Researcher: A methionine on a beta strand sits in the middle of this site, with charged residues around the rim. The target is the epsilon subunit of F0F1 ATP synthase from Pseudoalteromonas.

Target sequence: MFSSSMSLKILLPYKVFAQHAEVKHIVAMTRYGAFGILANRLDCVMALSASILECELNDTQRIYIAIDEGMLVKTGNRVFISVRNAVTGLDLHQLRRAVNKQFLQQNEQEKILSRVLAKMESRFIRGLTTFNQR

Starting minibinder: MESESEEENREKFRRLRALFRLALPKLREKGEEELARAFSVHLDTTEDFVPDEEDLQGFAAALSFVIRRVTGGNPEEEERYIRALREILS

Folding the sequences together gives this model.
Amino acid sequence: MFSSSMSLKILLPYKVFAQHAEVKHIVAMTRYGAFGILANRLDCVMALSASILECELNDTQRIYIAIDEGMLVKTGNRVFISVRNAVTGLDLHQLRRAVNKQFLQQNEQEKILSRVLAKMESRFIRGLTTFNQR
Amino acid sequence: MESESEEENREKFRRLRALFRLALPKLREKGEEELARAFSVHLDTTEDFVPDEEDLQGFAAALSFVIRRVTGGNPEEEERYIRALREILS
């Protein structure tokens, strides 16, 4: 009996965040709950939630990656994940904190930054001439 | 320097990304807002990505997997999407 494995590639907007050639099991979080991905499962496309991605690379190694929302594609033995942001290399407590603080709070920080930028853009725009939004 | 094969894959991917972009409003019309948002993230993350041939095959399969939802079960519209995919990958 041979074991099956998958390849995993994770992309961020500017770079390939991670590549792993032999991944045994992936647990990803969707709006419908946690979903386990194995090489012998059917192909799929799913929307990912901000959460902790669990990857079992081989029998002795697991890694955890805090991810923001994005897309997962599985075709055959290949898994491709496109996410807005990702962080790894921390213990699980710290990764959970990063999800709550960076990704979920990022929505609130984006609202605050958006209000600050709107004020700055208003003053800045009066010196220039950009009027797509009135 | 980009090889001939990389230039070809970049162009195929540009066309494939255009089909992903066309699917966005149709997904939203069908109430698939989360999948539409996932497609939008995919488009944002892959703007500068240069795929190999296996990447292209995977992304094309992902789109064909979703085509049934965006066509609403219309076989002529579904075939139009599939034909476009075949042409891109040929």
């Amino acid at each position: 009996m041979f074991s099956s494995s998958m390849s995993l590639k994770i992309l961020l907007p500017y770079k390939v965040f991670a590549q792993h050639a032999e991944v045994k099991h992936i647990v990803a979080m969707t709006r419908y709950g946690a979903f386990g991905i194995l090489a012998n499962r059917l192909d799929c496309v799913m929307a990912l939630s901000a959460s902790i991605l669990e990857c079992e690379l081989n029998d002795t190694q697991r890694i955890y990656i805090a991810i923001d929302e994005g897309m997962l594609v599985k075709t055959g033995n290949r898994v491709f994940i496109s996410v807005r942001n990702a962080v790894t290399g921390l213990d699980l407590h710290q990764l959970r904190r990063a999800v709550n603080k960076q990704f979920l709070q990022q929505n609130e920080q984006e609202k605050i930054l958006s209000r600050v930028l709107a004020k700055m853009e208003s003053r800045f725009i009066r010196g220039l001439t950009t009027f797509n939004q009135r | 320097m980009e090889s001939e094969s990389e230039e070809e894959n970049r162009e195929k991917f540009r066309r494939l990304r255009a089909l992903f972009r066309l699917a966005l409003p149709k997904l939203r019309e069908k109430g698939e807002e989360e999948l539409a948002r996932a497609f939008s993230v995919h488009l944002d993350t892959t703007e500068d990505f240069v795929p190999d041939e296996e990447d292209l095959q995977g992304f094309a399969a992902a789109l064909s997997f979703v085509i049934r939802r965006v066509t609403g079960g219309n076989p002529e519209e579904e075939e139009r999407y599939i034909r476009a995919l075949r042409e891109i990958l040929s």

How do they meet?

Modeller: All structures and binding effects here are predictions, and experiments might disagree. The binder's second helix surrounds that methionine, M71, with A38, F39 and H42, while its E34 and R37 form salt bridges to target R31 and E69. Its third helix lies against target V45, V73 and F80.

Researcher: Does V41I/D44E/A61R reduce affinity?

Modeller: No, predicted affinity rises, so this becomes the working design. On the second helix, I41 keeps valine's contacts with target G70, V83 and R84 and adds E69. The longer E44 forms a salt bridge to target R84. On the third helix, R61 pairs with target D43 and rests on T75, which alanine only grazed. Binder T45 loses its hydrogen bond to target S82. Better packing and charge pairing may both help, but their shares are unknown.

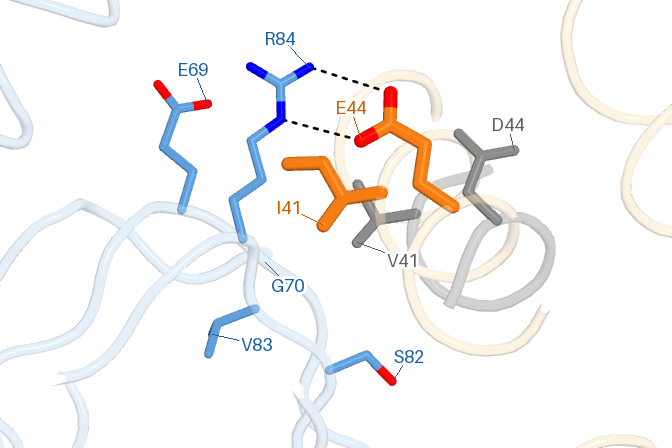
V41I and D44E near target E69, V83 and R84, with old side chains gray, new ones orange and target residues blue. The close-ups each come from a single predicted structure, whose polar contacts are dashed; a bond that most other predictions lack is treated as absent in the text.

Researcher: Is E34V/I41V bad news for binding?

Modeller: Yes, the prediction worsens, and the working design stays. V34 still touches target R31 but has no charge to pair with it, and V41 no longer reaches target E69. Either loss could be responsible.

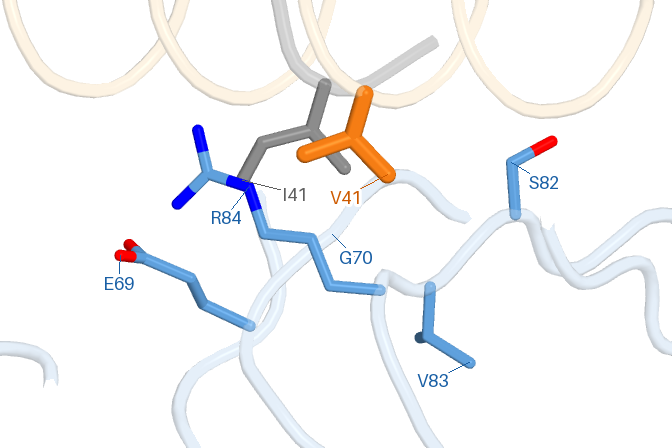
I41V beside target E69, G70, V83 and R84.

Researcher: What does H42Q do to the strength of the complex?

Modeller: It weakens the modelled complex and is dropped. Glutamine touches target M71 and S82 but lacks histidine's hydrogen bond to S82. Binder F59 also loses target F80, and F65 loses D43 and C44. The rigid ring may both aim that bond and help seat the neighbouring helix.

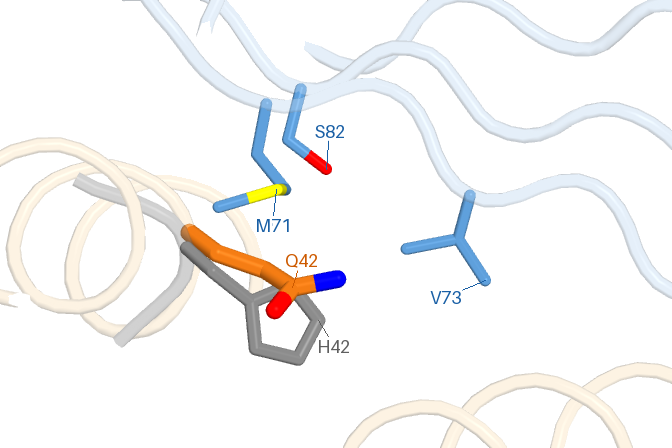
H42Q among target M71, V73 and S82.

Researcher: Up, down or flat for T46Y/G58S/F65W?

Modeller: Predicted binding goes down, so none is kept. Y46 reaches target P13 and Y14, where threonine only brushed L11, and S58 hydrogen-bonds to target T75. However, W65 retains only V45 of the target's D43, C44 and V45 patch. Binder E44 loses its salt bridge, and T45 leaves target P13. The added bulk may shift the fit.

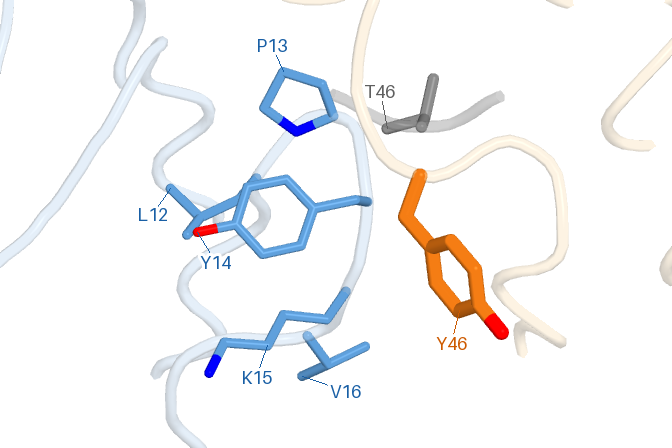
T46Y near target P13 and Y14, with the old binder laid onto the new pose.

Researcher: Plainly, is F39M/T45I bad news?

Modeller: No, computed binding rises, and both changes join the working design. I45 keeps threonine's contacts with target L12, P13, S82 and V83 and adds L11 and R84. Replacing a hydroxyl with hydrocarbon plausibly suits this largely nonpolar patch. M39 touches target M71 more lightly than phenylalanine did. Neither change is isolated here.

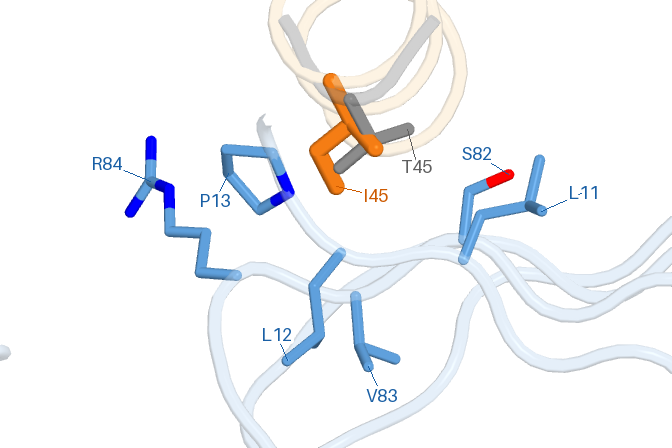
T45I against target L11, L12, P13 and V83.

Researcher: Does F65Y lower affinity?

Modeller: No, predicted affinity is about the same, and F65 stays. The ring remains on target V45 and trades D43 for C44. The added hydroxyl seems tolerated without offering anything.

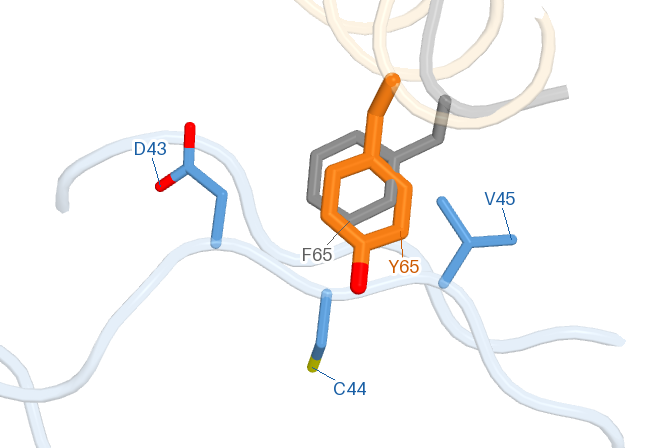
F65Y beside target D43, C44 and V45.

Researcher: Would A38G/E44S be bad news for the binder?

Modeller: Neither good nor bad in the prediction, so the working design stands. Without its methyl group, binder position 38 only skims target A47, G70 and M71. S44 gives up the salt bridge to target R84, while binder D52 gains one to target R78. The R84 pairing may be dispensable, or its loss may be offset.

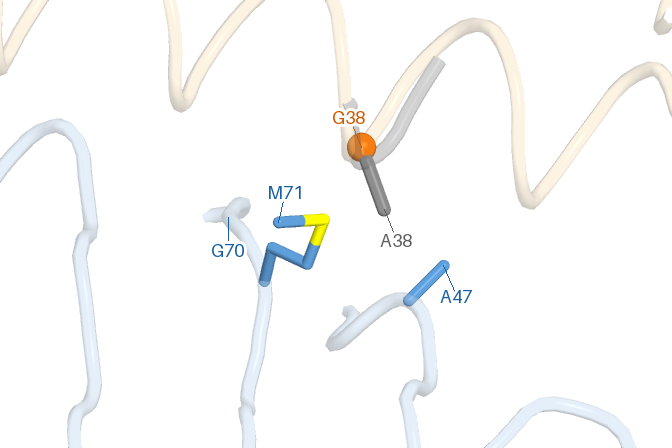
A38G near target A47, G70 and M71, with the old binder laid onto the new pose.

Researcher: What does A38G alone do to the complex?

Modeller: Nothing notable to its predicted strength, and A38 stays. Contact with target A47 and M71 again thins, while binder L35 gains target V45 and F65 loses D43. The methyl apparently contributes little overall. This also suggests that E44S was close to neutral.

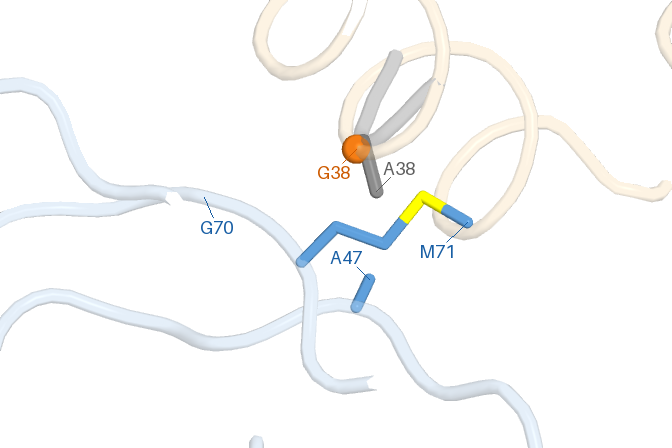
A38G facing target A47, G70 and M71.

Researcher: And D55E: up, down or flat?

Modeller: Up in the prediction, and E55 enters the working design. Both acids on the third helix form a salt bridge with target K9, and glutamate actually loses aspartate's contact with F80. The contacts do not explain the gain. The extra methylene might ease the pairing, and glutamate generally suits a helix better.

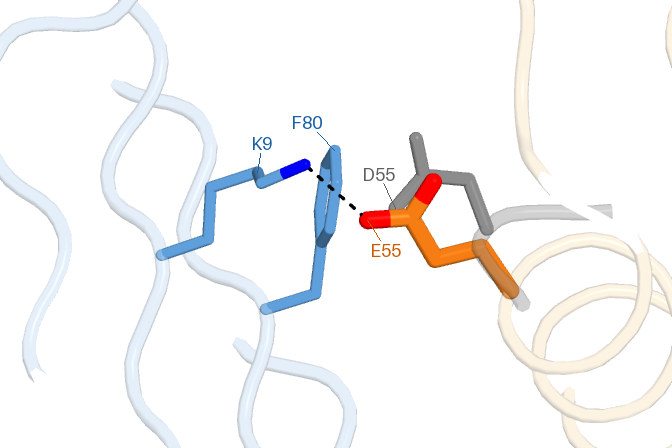
D55E near target K9 and F80.

Researcher: Does binding suffer with S40T/I45T?

Modeller: No, the prediction is neutral, and neither change is adopted. Binder position 40 has no lasting target contact either way. T45 keeps target L11, L12, P13 and S82 but loses V83, which binder I41 picks up. That cautions against crediting isoleucine alone for the F39M/T45I gain.

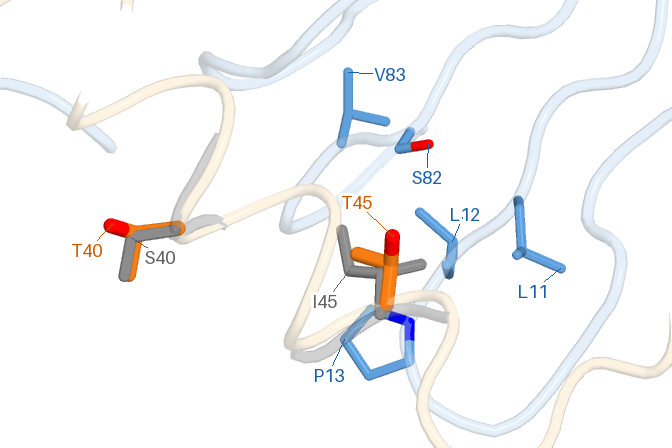
I45T and S40T with target L11, P13 and V83, the old binder laid onto the new pose.

Researcher: Does I41R/R61H reduce affinity?

Modeller: Yes, predicted affinity falls sharply, and both are discarded. R41 forms salt bridges with target D68, E69 and E110 and a hydrogen bond to N107. But it gives up isoleucine's packing on E69, G70 and R84 and puts positive charge near R84. H61 stays on target T75, with only a hydrogen bond to D43 in place of the salt bridge. Lost packing, repulsion and the weaker pairing could all contribute, and the new salt bridges do not make up the difference.

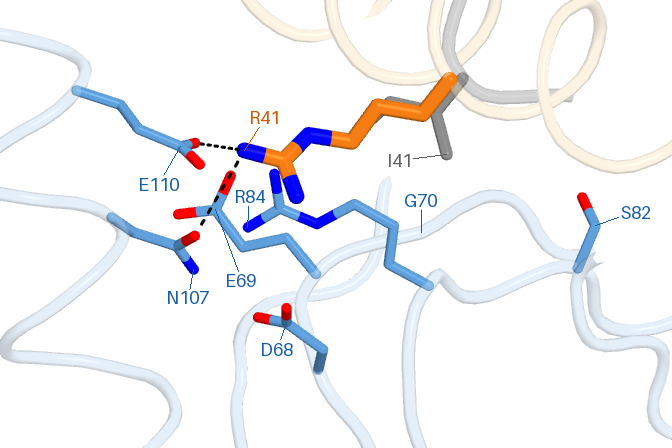
I41R among target D68, E69, R84 and E110.

Researcher: Is I41V/I45V/E54R bad news?

Modeller: Neither good nor bad as modelled, so the working design is unchanged. V41 trades target E69 for V83, and V45 on the binder keeps isoleucine's partners. R54 still lies against target R78 despite their like charges. Valine seems adequate at both nonpolar positions, which hints that E34V caused the earlier E34V/I41V decline, though the backgrounds differ.

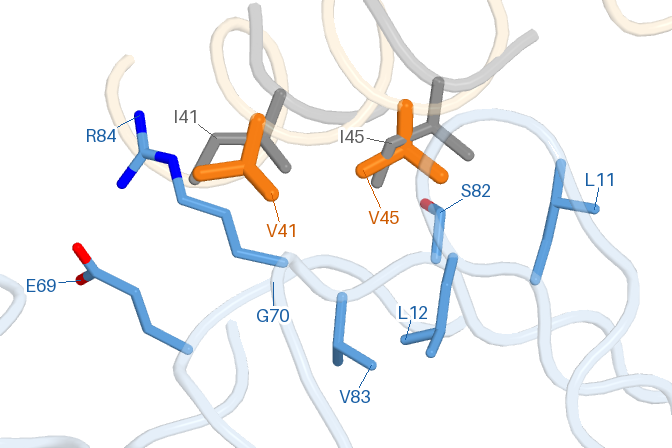
I45V and I41V against target L11, L12, G70 and V83.

Researcher: What does D48E/G58Y/F65L do to the strength of the complex?

Modeller: The modelled complex weakens, and none is carried forward. E48, in a binder loop, newly touches target Y14. Y58 lies on target T75 and R78, whereas glycine made only glancing contacts. L65 keeps target D43 and V45 and adds C44. Meanwhile binder R61 loses its salt bridge to D43. Tyrosine one helical turn away may disturb it, or the missing ring at 65 may matter.

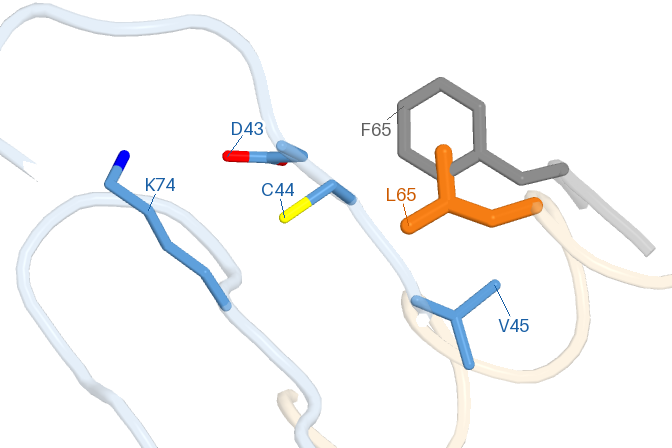
F65L beside target D43, C44 and V45.

Researcher: Up, down or flat with L89M?

Modeller: Predicted binding is flat, and L89 stays. This position on the binder's fourth helix makes no steady contact with either side chain, which likely explains the indifference.

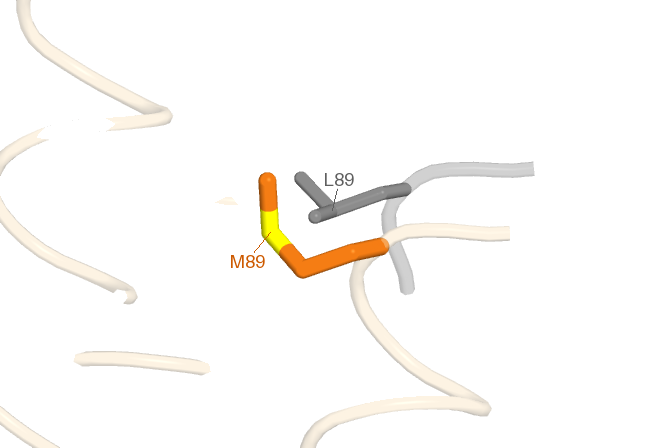
L89M, with no target residue close enough to draw.

Researcher: Frankly, does E54A hurt?

Modeller: No, it is predicted to be neutral, and E54 remains. Alanine touches target R78 just as glutamate does. Together with the variant carrying E54R, this suggests that charge matters little here.

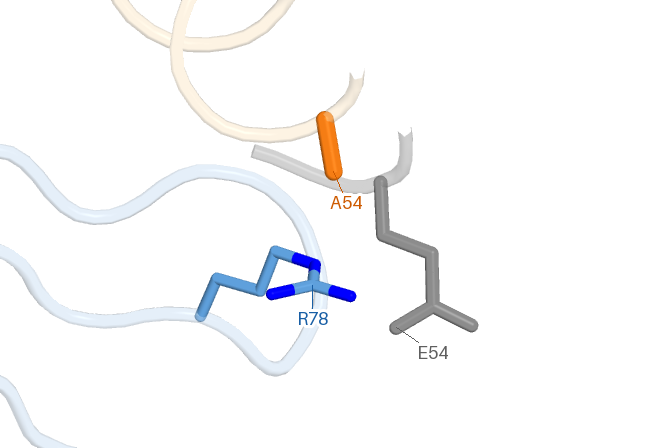
E54A next to target R78.

Researcher: Does I41K/I45E/F49N reduce affinity?

Modeller: Yes, the prediction is far worse, and the changes are rejected. No reliable bound arrangement emerges, so new contacts cannot be described. Previously, binder I41 covered target E69, G70 and R84, I45 lay on the patch around L12 and P13, and loop residue F49 touched L11 and F80. Making them all charged or polar probably removes too much hydrophobic contact.

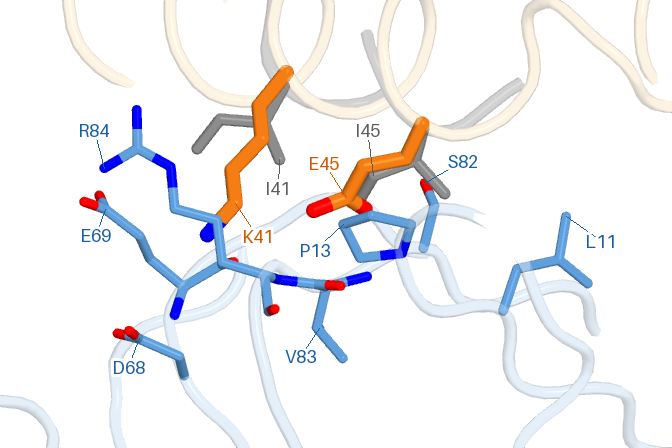
I45E and I41K near target L11, P13, E69 and R84, with the variant laid onto the earlier design's pose.

Researcher: Which design comes out best overall?

Modeller: The one carrying F39M/V41I/D44E/T45I/D55E/A61R. Its predicted binding is far better than the start's, and its interface is confidently modelled.

Final sequence: MESESEEENREKFRRLRALFRLALPKLREKGEEELARAMSIHLEITEDFVPDEEELQGFARALSFVIRRVTGGNPEEEERYIRALREILS

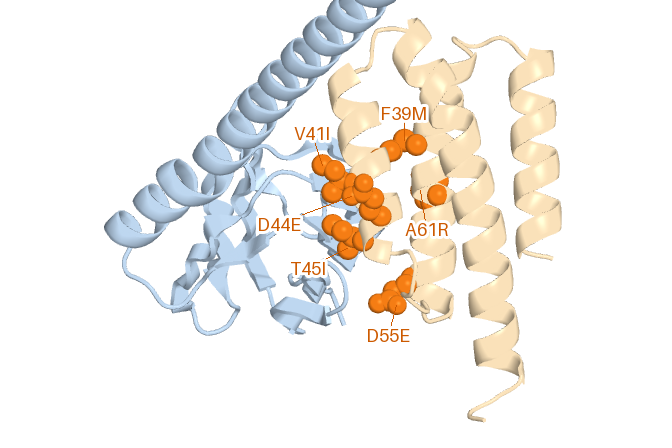
The final complex, with the target pale blue, the binder pale orange and side chains that differ from the start as orange spheres.

Researcher: So what does this target want from a binder?

Modeller: The predictions favor an uncharged core. That means isoleucine or valine at binder 41 over target G70 and R84, and a branched residue at 45 on L11, L12 and P13, where threonine is also tolerated. Binder F49 and F59 cover target F80, and phenylalanine or tyrosine at 65 suits target V45. Histidine at 42, between target M71 and S82, is preferred to glutamine.

Around the rim they favor glutamate at binder 55 for target K9 and, less certainly, E34 for target R31 and R61 for target D43. Binder positions 38, 44, 54 and 89 appear more forgiving. Variants that put charge at 41 or 45, or enlarge 58 while altering 65, fare worse in the predictions and are best avoided, although each involves several changes at once.